# An antibody Fv against N-(5'-phosphoribosyl)anthranilate isomerase

The binder covers a patch of helices and loops on N-(5'-phosphoribosyl)anthranilate isomerase from Eubacteriales. The patch takes in a glutamate-rich helix, a helix that ends in an exposed loop, and a C-terminal stretch bearing lysine, arginine and histidine.

Target: MNGNRFRNGSVQAPKVKICGITSEREIEFINELEINYVGFVFAKSRRQVSVHHAVKLRKALRGDIMAVGVFTEADPSEINKVAEICGIDIIQLHCSGDTGQGQFSLPVWKAVRVKDNKEELIKALDGPYDAFVLDTYVKDKTGGTGVAFNWHLARGLSEERKIVLAGGLTADNVAEAIRIVRPQVVDVSTGVEGTCGKDEKKVKAFLHAARHI

Starting Fv: VH: EVQLQESGPSLVKPSQTLSLTCSVTGDSIIVYFWSWIRKFPGNKLEYMGYISYDGRAYYHPSLKSRISITRDTSKNQYYLQLNSVTTEDTATYYCASAAGYVWGAGTTVTVSS VL: DIVLTQSPATLSVTPGDSVSLSCRASQSVNSALHWYQQKSHESPRLLIKYISRRASGIPSRFSGSGSGTDFTLSINSVETEDFGMYFCQQFSKRLYTFGGGTKLEIK

Here is the predicted structure of the unmutated complex.
Amino acid sequence: MNGNRFRNGSVQAPKVKICGITSEREIEFINELEINYVGFVFAKSRRQVSVHHAVKLRKALRGDIMAVGVFTEADPSEINKVAEICGIDIIQLHCSGDTGQGQFSLPVWKAVRVKDNKEELIKALDGPYDAFVLDTYVKDKTGGTGVAFNWHLARGLSEERKIVLAGGLTADNVAEAIRIVRPQVVDVSTGVEGTCGKDEKKVKAFLHAARHI
Amino acid sequence: EVQLQESGPSLVKPSQTLSLTCSVTGDSIIVYFWSWIRKFPGNKLEYMGYISYDGRAYYHPSLKSRISITRDTSKNQYYLQLNSVTTEDTATYYCASAAGYVWGAGTTVTVSS
Amino acid sequence: DIVLTQSPATLSVTPGDSVSLSCRASQSVNSALHWYQQKSHESPRLLIKYISRRASGIPSRFSGSGSGTDFTLSINSVETEDFGMYFCQQFSKRLYTFGGGTKLEIK
């Protein structure tokens, strides 16, 4: 970081991740904007992409934007294979335990579902992961619910861990979330969707709110 | 609609610093990254560098020792400084969105004594 | 640095001719290649994005093709307003670069 942004005690604007990219149209407007990460979801969801389609999208993505591959429980060798084929830069894991951490060839972001207990959350932020993705726990759901968790549970955690804040973020709430959690990255999906995938106007509003703090 | 307009001197003496301003209207500079590009008299384009929303700048290696790109978010402006200019720096200077979809009108700067 | 080499440097044609302009990259740029037009005393104008997609408002006589390291801009039936400079640009790696340009001029 050669910038003048790092100052002791000041709130820095986090990097921004747009997750669940599925179309060339979305890639094109993302390339025009200052977006730091995009997420390609390989796990079962309404935003799932095939390996073939992800290769296509990755090739059109601006070179300074990092591609995050989102996976659930799967064999680490299969995850590494998909990541290599698609040109993924970071593996994001949604799994229930610590498995095969030394078996990944790329940085790993571990997803943690946040309930209502700070001590459980602190214990879950363990292991040799490059970052932790905090998402809202909803019973019988795997994430992407659009509901925010109590951000005060995560206060102070970014001082010792790299925190990717997810779960229910929108242009209307992200500034408050940033002030409370002080994450290194904010991750948004449904909060910037329109009728046909990600909406450019909503993405711009989200960026403005996240950066005008 | 995003619009960009360059401003600054049209004549700079050798060894001095060239300073240009890009004024951006129609959208906030914190949602895009922004570049400086110049066109030499021989019609060659050079991508000089760009600045991201967080104030970090990235420079062409040939200019790295003498270029600075900065911004002022409250004025919705970003700036070019090029130190120790020579007649080889005579060019038309453009500000542009870094994706290249929107360009300013350009400002011609002559470096001569 | 990714070097983009455009050829020919100058192309002299009569209105109505069809032409092809070449851009070669020193290494793969994947799909991250744009084409720009610049007429005298004007700012560059985006013509073709992502190798083959016309930008908004660009006439159908302009088309792009290629892959990897070899790219072509084609103009079918050149019109008098098409004369000027044409540049390719890559955005595959940070610090984007331009080709040296092709001047399209009246014969």
């Amino acid at each position: 970081m050669n910038g003048n942004r790092f100052r002791n005690g000041s709130v820095q604007a986090p990097k921004v991740k747009i997750c669940g990219i599925t179309s060339e149209r979305e890639i094109e407007f993302i390339n025009e904007l200052e977006i730091n990460y995009v997420g390609f979801v390989f796990a079962k969801s309404r935003r799932q992409v095939s390996v073939h389609h992800a290769v296509k999208l990755r090739k059109a993505l601006r070179g300074d934007i990092m591609a995050v591959g989102v996976f659930t429980e799967a064999d680490p060798s299969e995850i590494n294979k998909v990541a290599e084929i698609c040109g993924i830069d970071i593996i994001q894991l949604h799994c229930s335990g610590d498995t095969g951490q030394g078996q990944f060839s790329l940085p790993v972001w571990k997803a943690v579902r946040v309930k209502d207990n700070k001590e459980e959350l602190i214990k879950a932020l363990d292991g040799p992961y490059d970052a932790f993705v905090l998402d809202t726990y909803v019973k019988d759901k795997t994430g992407g619910t659009g509901v925010a968790f109590n951000w005060h549970l995560a206060r102070g955690l970014s001082e010792e861990r790299k925190i990717v804040l997810a779960g229910g973020l929108t242009a209307d709430n992200v500034a408050e979330a940033i002030r409370i959690v002080r994450p290194q990255v904010v991750d948004v999906s449904t909060g910037v969707e329109g009728t046909c995938g990600k909406d450019e106007k909503k993405v711009k509003a989200f960026l403005h709110a996240a950066r005008h703090i | 609609e995003v619009q960009l307009q360059e401003s600054g001197p049209s004549l700079v003496k050798p060894s001095q610093t060239l300073s240009l301003t890009c004024s951006v209207t129609g959208d906030s500079i914190i949602v895009y990254f922004w570049s400086w590009i110049r066109k030499f008299p021989g019609n060659k384009l050079e991508y000089m560098g760009y600045i991201s929303y967080d104030g970090r700048a990235y420079y062409h290696p040939s200019l790295k020792s003498r270029i600075s790109i900065t911004r002022d978010t409250s004025k919705n402006q970003y700036y070019l400084q090029l130190n120790s200019v020579t007649t080889e720096d005579t060019a038309t200077y453009y500000c542009a969105s870094a994706a290249g979809y929107v360009w300013g009108a350009g400002t011609t700067v002559t470096v001569s004594s | 640095d990714i070097v983009l080499t455009q050829s020919p440097a100058t192309l002299s044609v009569t209105p109505g001719d069809s032409v092809s302009l070449s851009c070669r990259a020193s290494q793969s740029v994947n799909s991250a290649l744009h084409w720009y037009q610049q007429k005298s005393h004007e700012s560059p104008r985006l013509l073709i994005k992502y190798i083959s997609r016309r930008a908004s408002g660009i006439p159908s006589r302009f088309s792009g093709s290629g892959s990897g390291t070899d790219f072509t801009l084609s103009i079918n039936s050149v019109e008098t307003e098409d004369f000027g400079m044409y540049f390719c640009q890559q955005f595959s790696k940070r610090l984007y670069t331009f080709g040296g340009g092709t001047k399209l001029e009246i014969k």

All structures and outcomes here are computed, so each verdict on binding is a prediction from a modelled interface. Binder residues carry VH or VL, unprefixed residues belong to the target, and numbering is sequential along each chain. Each variant is built on and compared with the incumbent, the best design so far.

## VL CDR3 and the aromatic contacts

Problem: Would VL S92→Y bind better or worse than the starting design?

Solution: Better, by prediction, and the mutation is kept. Serine only grazes G63, whereas tyrosine rests against it, and the backbone hydrogen bond to G63 passes from VL F91 to VL Y92. Glycine leaves its backbone exposed, which plausibly suits a flat ring.

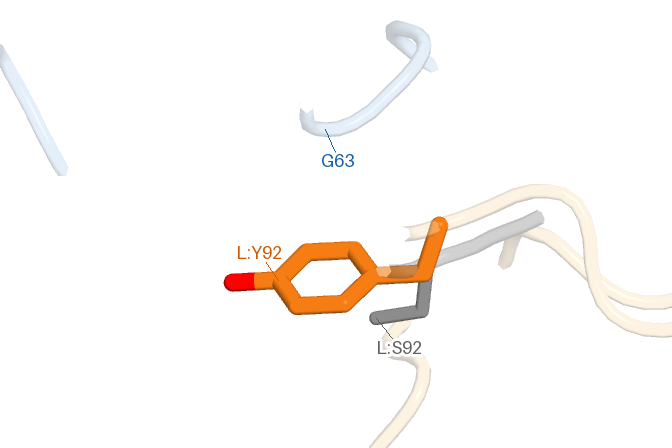
VL S92→Y beside G63, with the old side chain gray, the new one orange and target residues blue. These views use one predicted model apiece and draw its polar contacts as dashes; the description keeps to bonds found in a majority of the models.

Problem: What is the binding outcome of VH Y32→G/VH Y53→L/VL S31→Q?

Solution: A large predicted reduction. In the incumbent, VH Y32 lies against E32 and L33 and hydrogen-bonds to K204, VH Y53 meets P14, E34 and R211, and VL S31 holds K59. The variant cannot be placed reliably, so we cannot say which change matters most.

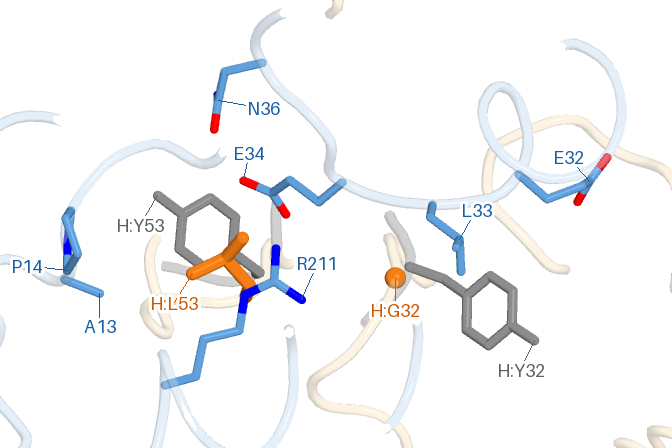
VH Y53→L and VH Y32→G near P14, E32, L33, E34 and R211.

Problem: What is the verdict on VH S28→T/VH F33→H/VL F91→S?

Solution: Strongly detrimental in the model. Beforehand, VH F33 leans on E34 and R62, while the other replaced residues make only glancing contact. No dependable arrangement emerges afterward, leaving the cause unresolved.

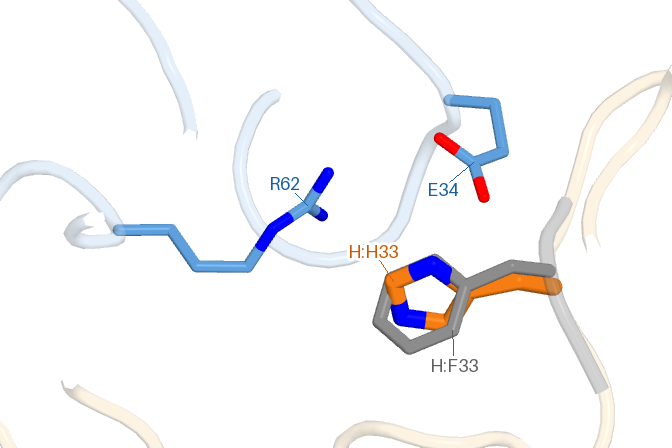
VH F33→H with E34 and R62.

## VL CDR1 and the CDR2 regions

Problem: Would VL Y50→N bind better or worse than the incumbent?

Solution: Far worse, as computed. Tyrosine spans E28 and A60 and hydrogen-bonds to N31, while asparagine merely brushes A60. VL Y96 also loses its bond to R62. The shorter side chain apparently cannot bridge the helices.

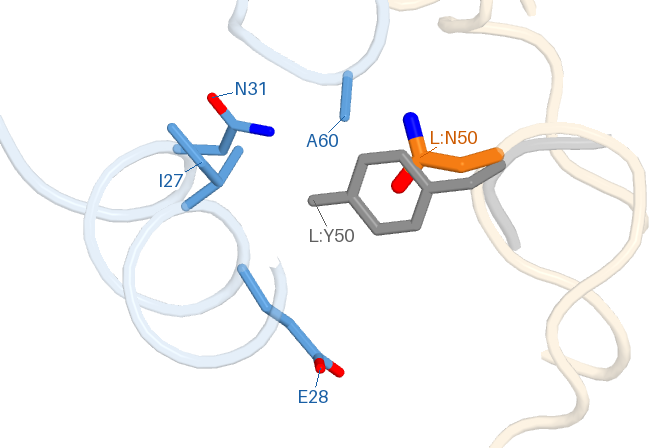
VL Y50→N among I27, E28, N31 and A60.

Problem: What does VL A32→N do to binding?

Solution: It brings a predicted improvement and joins the incumbent. Alanine scarcely reaches K59, but asparagine hydrogen-bonds to the backbone of K59, A60, L61 and G63. An amide seems well matched to the exposed backbone where a helix ends, even though VL S31 loses its packing against K59.

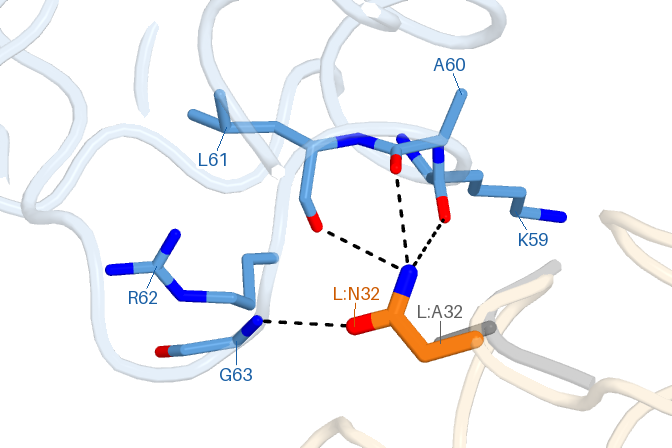
VL A32→N beside the target stretch from K59 to G63.

Problem: How should we judge VH R56→L?

Solution: Neutral in the model, so the incumbent stands. Neither residue keeps steady contact with the target, which probably explains why removing the charge matters little.

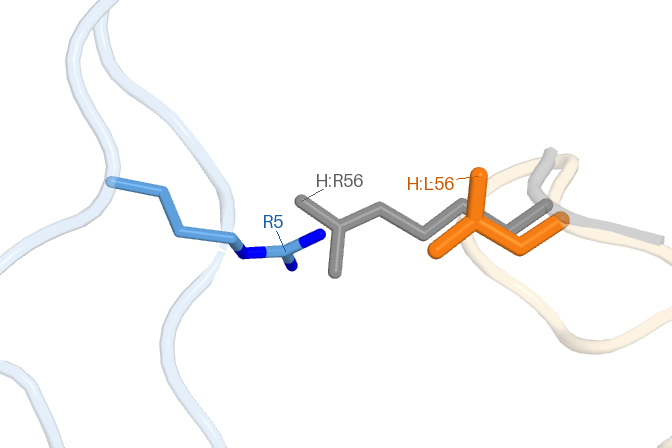
VH R56→L with target R5.

Problem: Would VL K49→Y strengthen or weaken binding?

Solution: It is predicted to weaken binding greatly. This framework lysine forms a salt bridge with E28, which tyrosine hardly touches. A neutral ring appears to be a poor substitute for a positive charge facing the acidic helix.

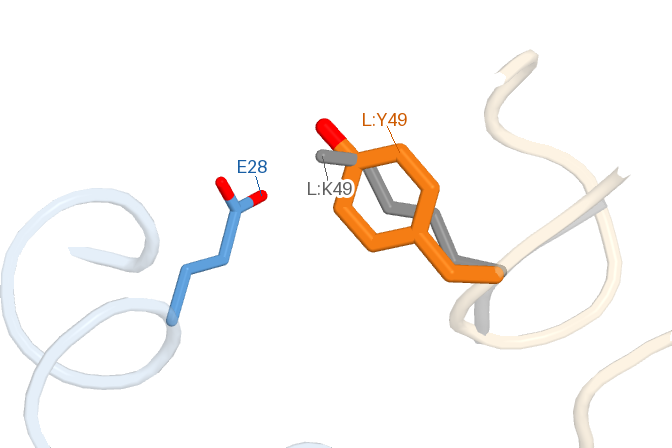
VL K49→Y with E28.

Problem: What is the outcome of VL N32→V?

Solution: A large reduction in predicted binding. Valine has no side-chain groups to replace asparagine's hydrogen bonds to the target backbone. That is a likely cause, although the variant yields no trustworthy structure to inspect.

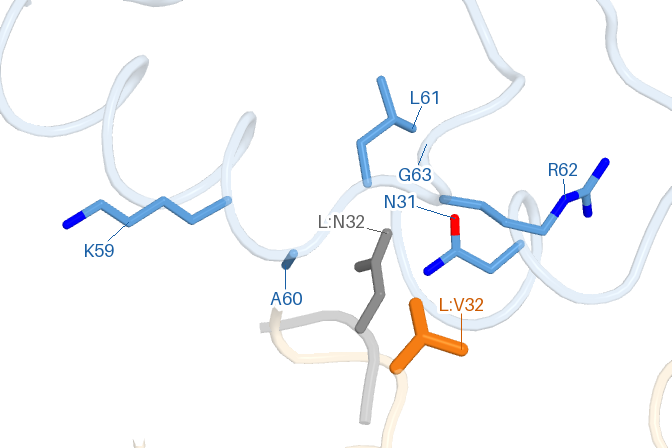
VL N32→V with N31 and the target stretch from K59 to G63.

## The CDR1 loops and their neighbours

Problem: What is the verdict on VH F33→G/VL S31→T/VL L33→I?

Solution: Beneficial by prediction, and all three are carried forward. VL T31 retains the backbone-to-backbone bond with K59, adds a side-chain bond to that backbone and packs against the residue. VH G33 gives up the ring's packing on E34 and R62, and VL position 33 has no steady contact before or after.

Elsewhere, VH Y50 gains a hydrogen bond to E34, as do VL R94 and VL Y96 to D64. VL R94 loses a salt bridge with E34 but escapes the like charge of R62, and VL N32 loses its bond to L61. No single mutation can take the credit.

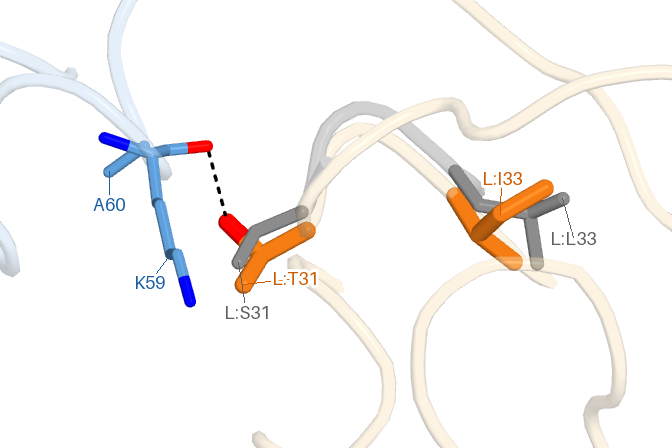
VL S31→T and VL L33→I with K59 and A60.

Problem: Would VH S28→D bind better or worse than the incumbent?

Solution: Neither; predicted binding is about the same, and serine stays. Aspartate turns faint contact with H208 and H212 into packing and hydrogen bonds. However, VH I30 loses its packing on H208, which may offset the gain.

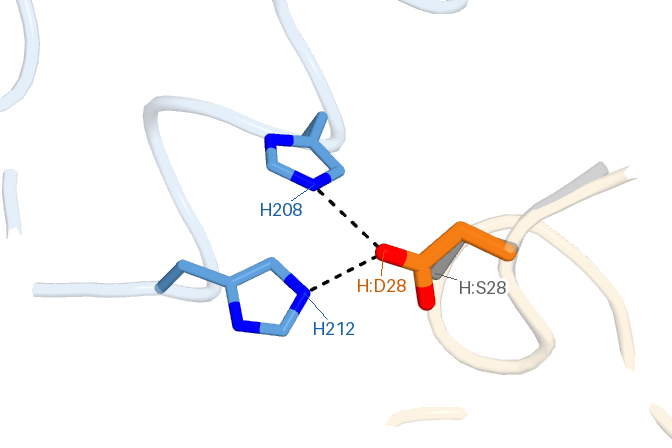
VH S28→D beside H208 and H212.

Problem: What happens to binding with VH Y32→V/VH G55→Y/VL Y92→T?

Solution: It falls sharply in the model. VH V32 loses the K204 bond and only skims E32, L33 and E34, while VH Y55 gains just a faint touch on R7. VL T92 keeps the backbone bond to G63 but loses the packing there and the bond to D64. Either lost tyrosine could matter, and neither is tested alone here.

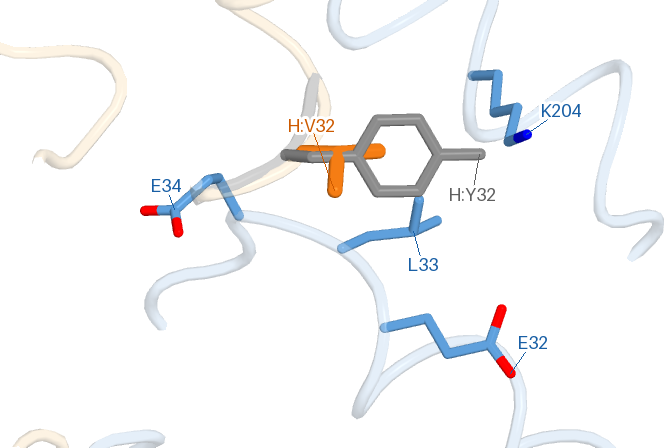
VH Y32→V with E32, L33, E34 and K204.

Problem: How does VH I30→V fare?

Solution: It is computed to be neutral and is not adopted. Valine preserves the packing on H208, R211 and H212 and the backbone bond to R211, so isoleucine's extra carbon seems dispensable.

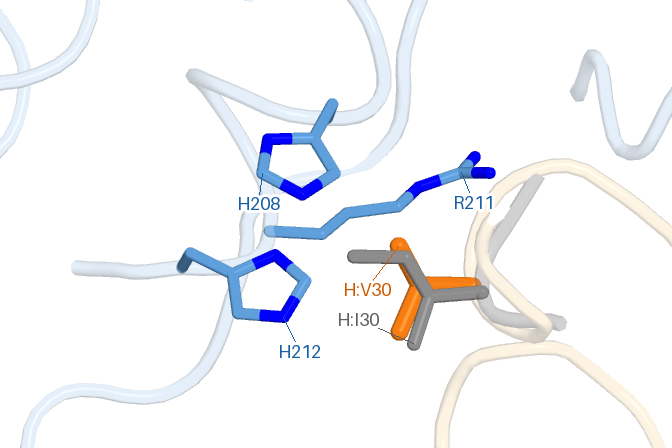
VH I30→V against H208, R211 and H212.

## VH CDR2, the CDR3 loops and VL CDR1

Problem: Would VH Y50→N/VL T31→D/VL F91→V bind better or worse?

Solution: About the same, by prediction, so the incumbent remains. VH N50 drops the bond to E34, and VL V91 retains little of the contact with R62. VL D31 loses the side-chain bond to K59 but keeps the backbone bond and packing. The contacts do not explain why these losses cost so little.

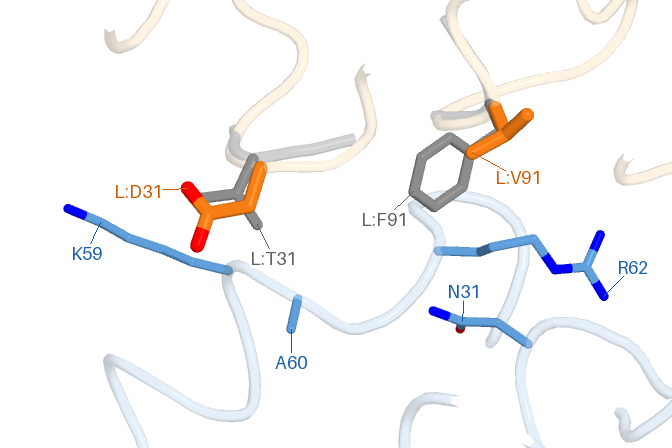
VL T31→D and VL F91→V with N31, K59, A60 and R62.

Problem: What is the binding outcome of VH R56→H?

Solution: No meaningful shift is predicted, and arginine stays. Histidine, like arginine and leucine here, finds no lasting partner on the target.

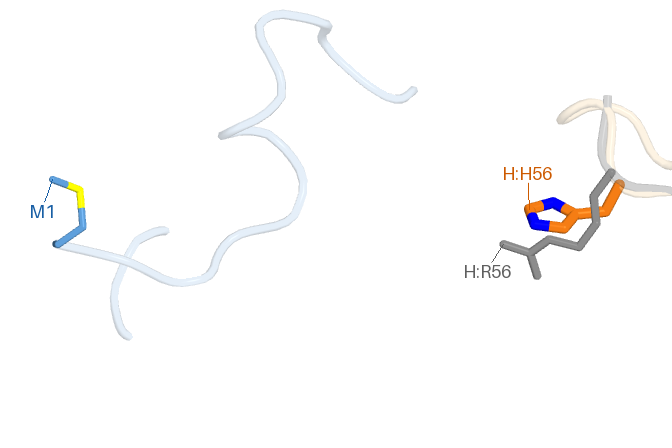
VH R56→H with target M1.

Problem: What is the verdict on VH Y53→M?

Solution: Strongly detrimental, as modelled. Methionine keeps tyrosine's packing partners, E34 and R211, and even adds L207, while VL R94 loses its backbone bond to D64. The ring's shape may matter, but these contacts do not readily account for so large a drop.

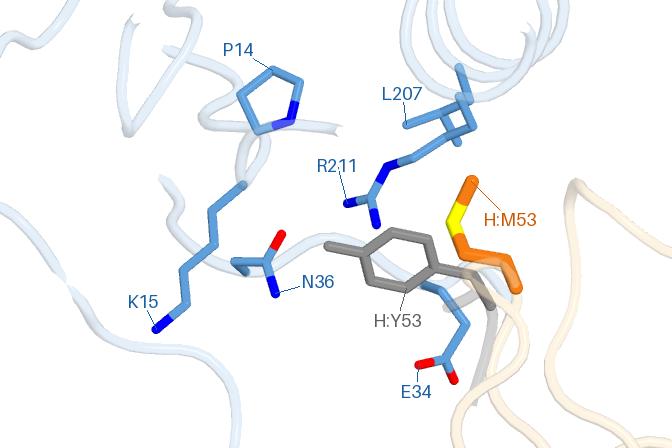
VH Y53→M among P14, E34, L207 and R211.

Problem: Would VH Y101→T/VL T31→A/VL N32→F bind better or worse than the incumbent?

Solution: Far worse, by prediction. VH T101 exchanges packing on E32 for a hydrogen bond, and VL A31 nearly lets go of K59. VL F32 replaces the bond to the A60 backbone with packing on A60, L61 and R62, while VL N30 and VL Y50 lose packing on K59 and A60 respectively. A need for polarity at VL position 32 would fit the alanine and valine results, though this variant does not isolate it.

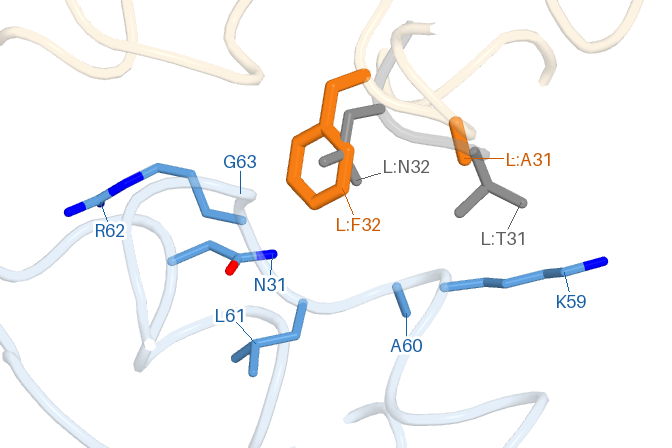
VL N32→F and VL T31→A with N31 and the target stretch from K59 to G63.

## The whole interface

The best design carries VH F33→G/VL S31→T/VL A32→N/VL L33→I/VL S92→Y. It is predicted to bind far better than the start, and its interface is modelled with confidence.

Final Fv: VH: EVQLQESGPSLVKPSQTLSLTCSVTGDSIIVYGWSWIRKFPGNKLEYMGYISYDGRAYYHPSLKSRISITRDTSKNQYYLQLNSVTTEDTATYYCASAAGYVWGAGTTVTVSS VL: DIVLTQSPATLSVTPGDSVSLSCRASQSVNTNIHWYQQKSHESPRLLIKYISRRASGIPSRFSGSGSGTDFTLSINSVETEDFGMYFCQQFYKRLYTFGGGTKLEIK

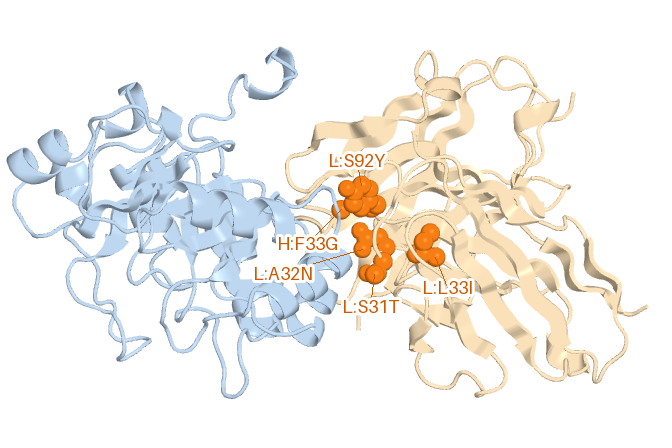
The final complex, with the target pale blue, the binder pale orange and side chains that differ from the start as orange spheres.

What, then, does this target want? Along K59 to D64, the predictions favor residues that engage exposed backbone: a small amide at VL 32 and tyrosine at VL 92. Threonine at VL 31 fits that pattern, though it is supported only in combination. At the acidic helix, they favor a positive charge at VL 49 opposite E28, and tyrosine at VL 50 reaching across to A60.

Toward the C-terminal helix, they favor tyrosine at VH 53 and, less certainly, at VH 32, while VH 30 accepts either isoleucine or valine. VH 28 and VH 56 offer no predicted gain from the single mutations tried. The changes to avoid are removing the charge at VL 49, making VL 32 hydrophobic, and trading the rings at VL 50 or VH 53 for shorter or more flexible side chains.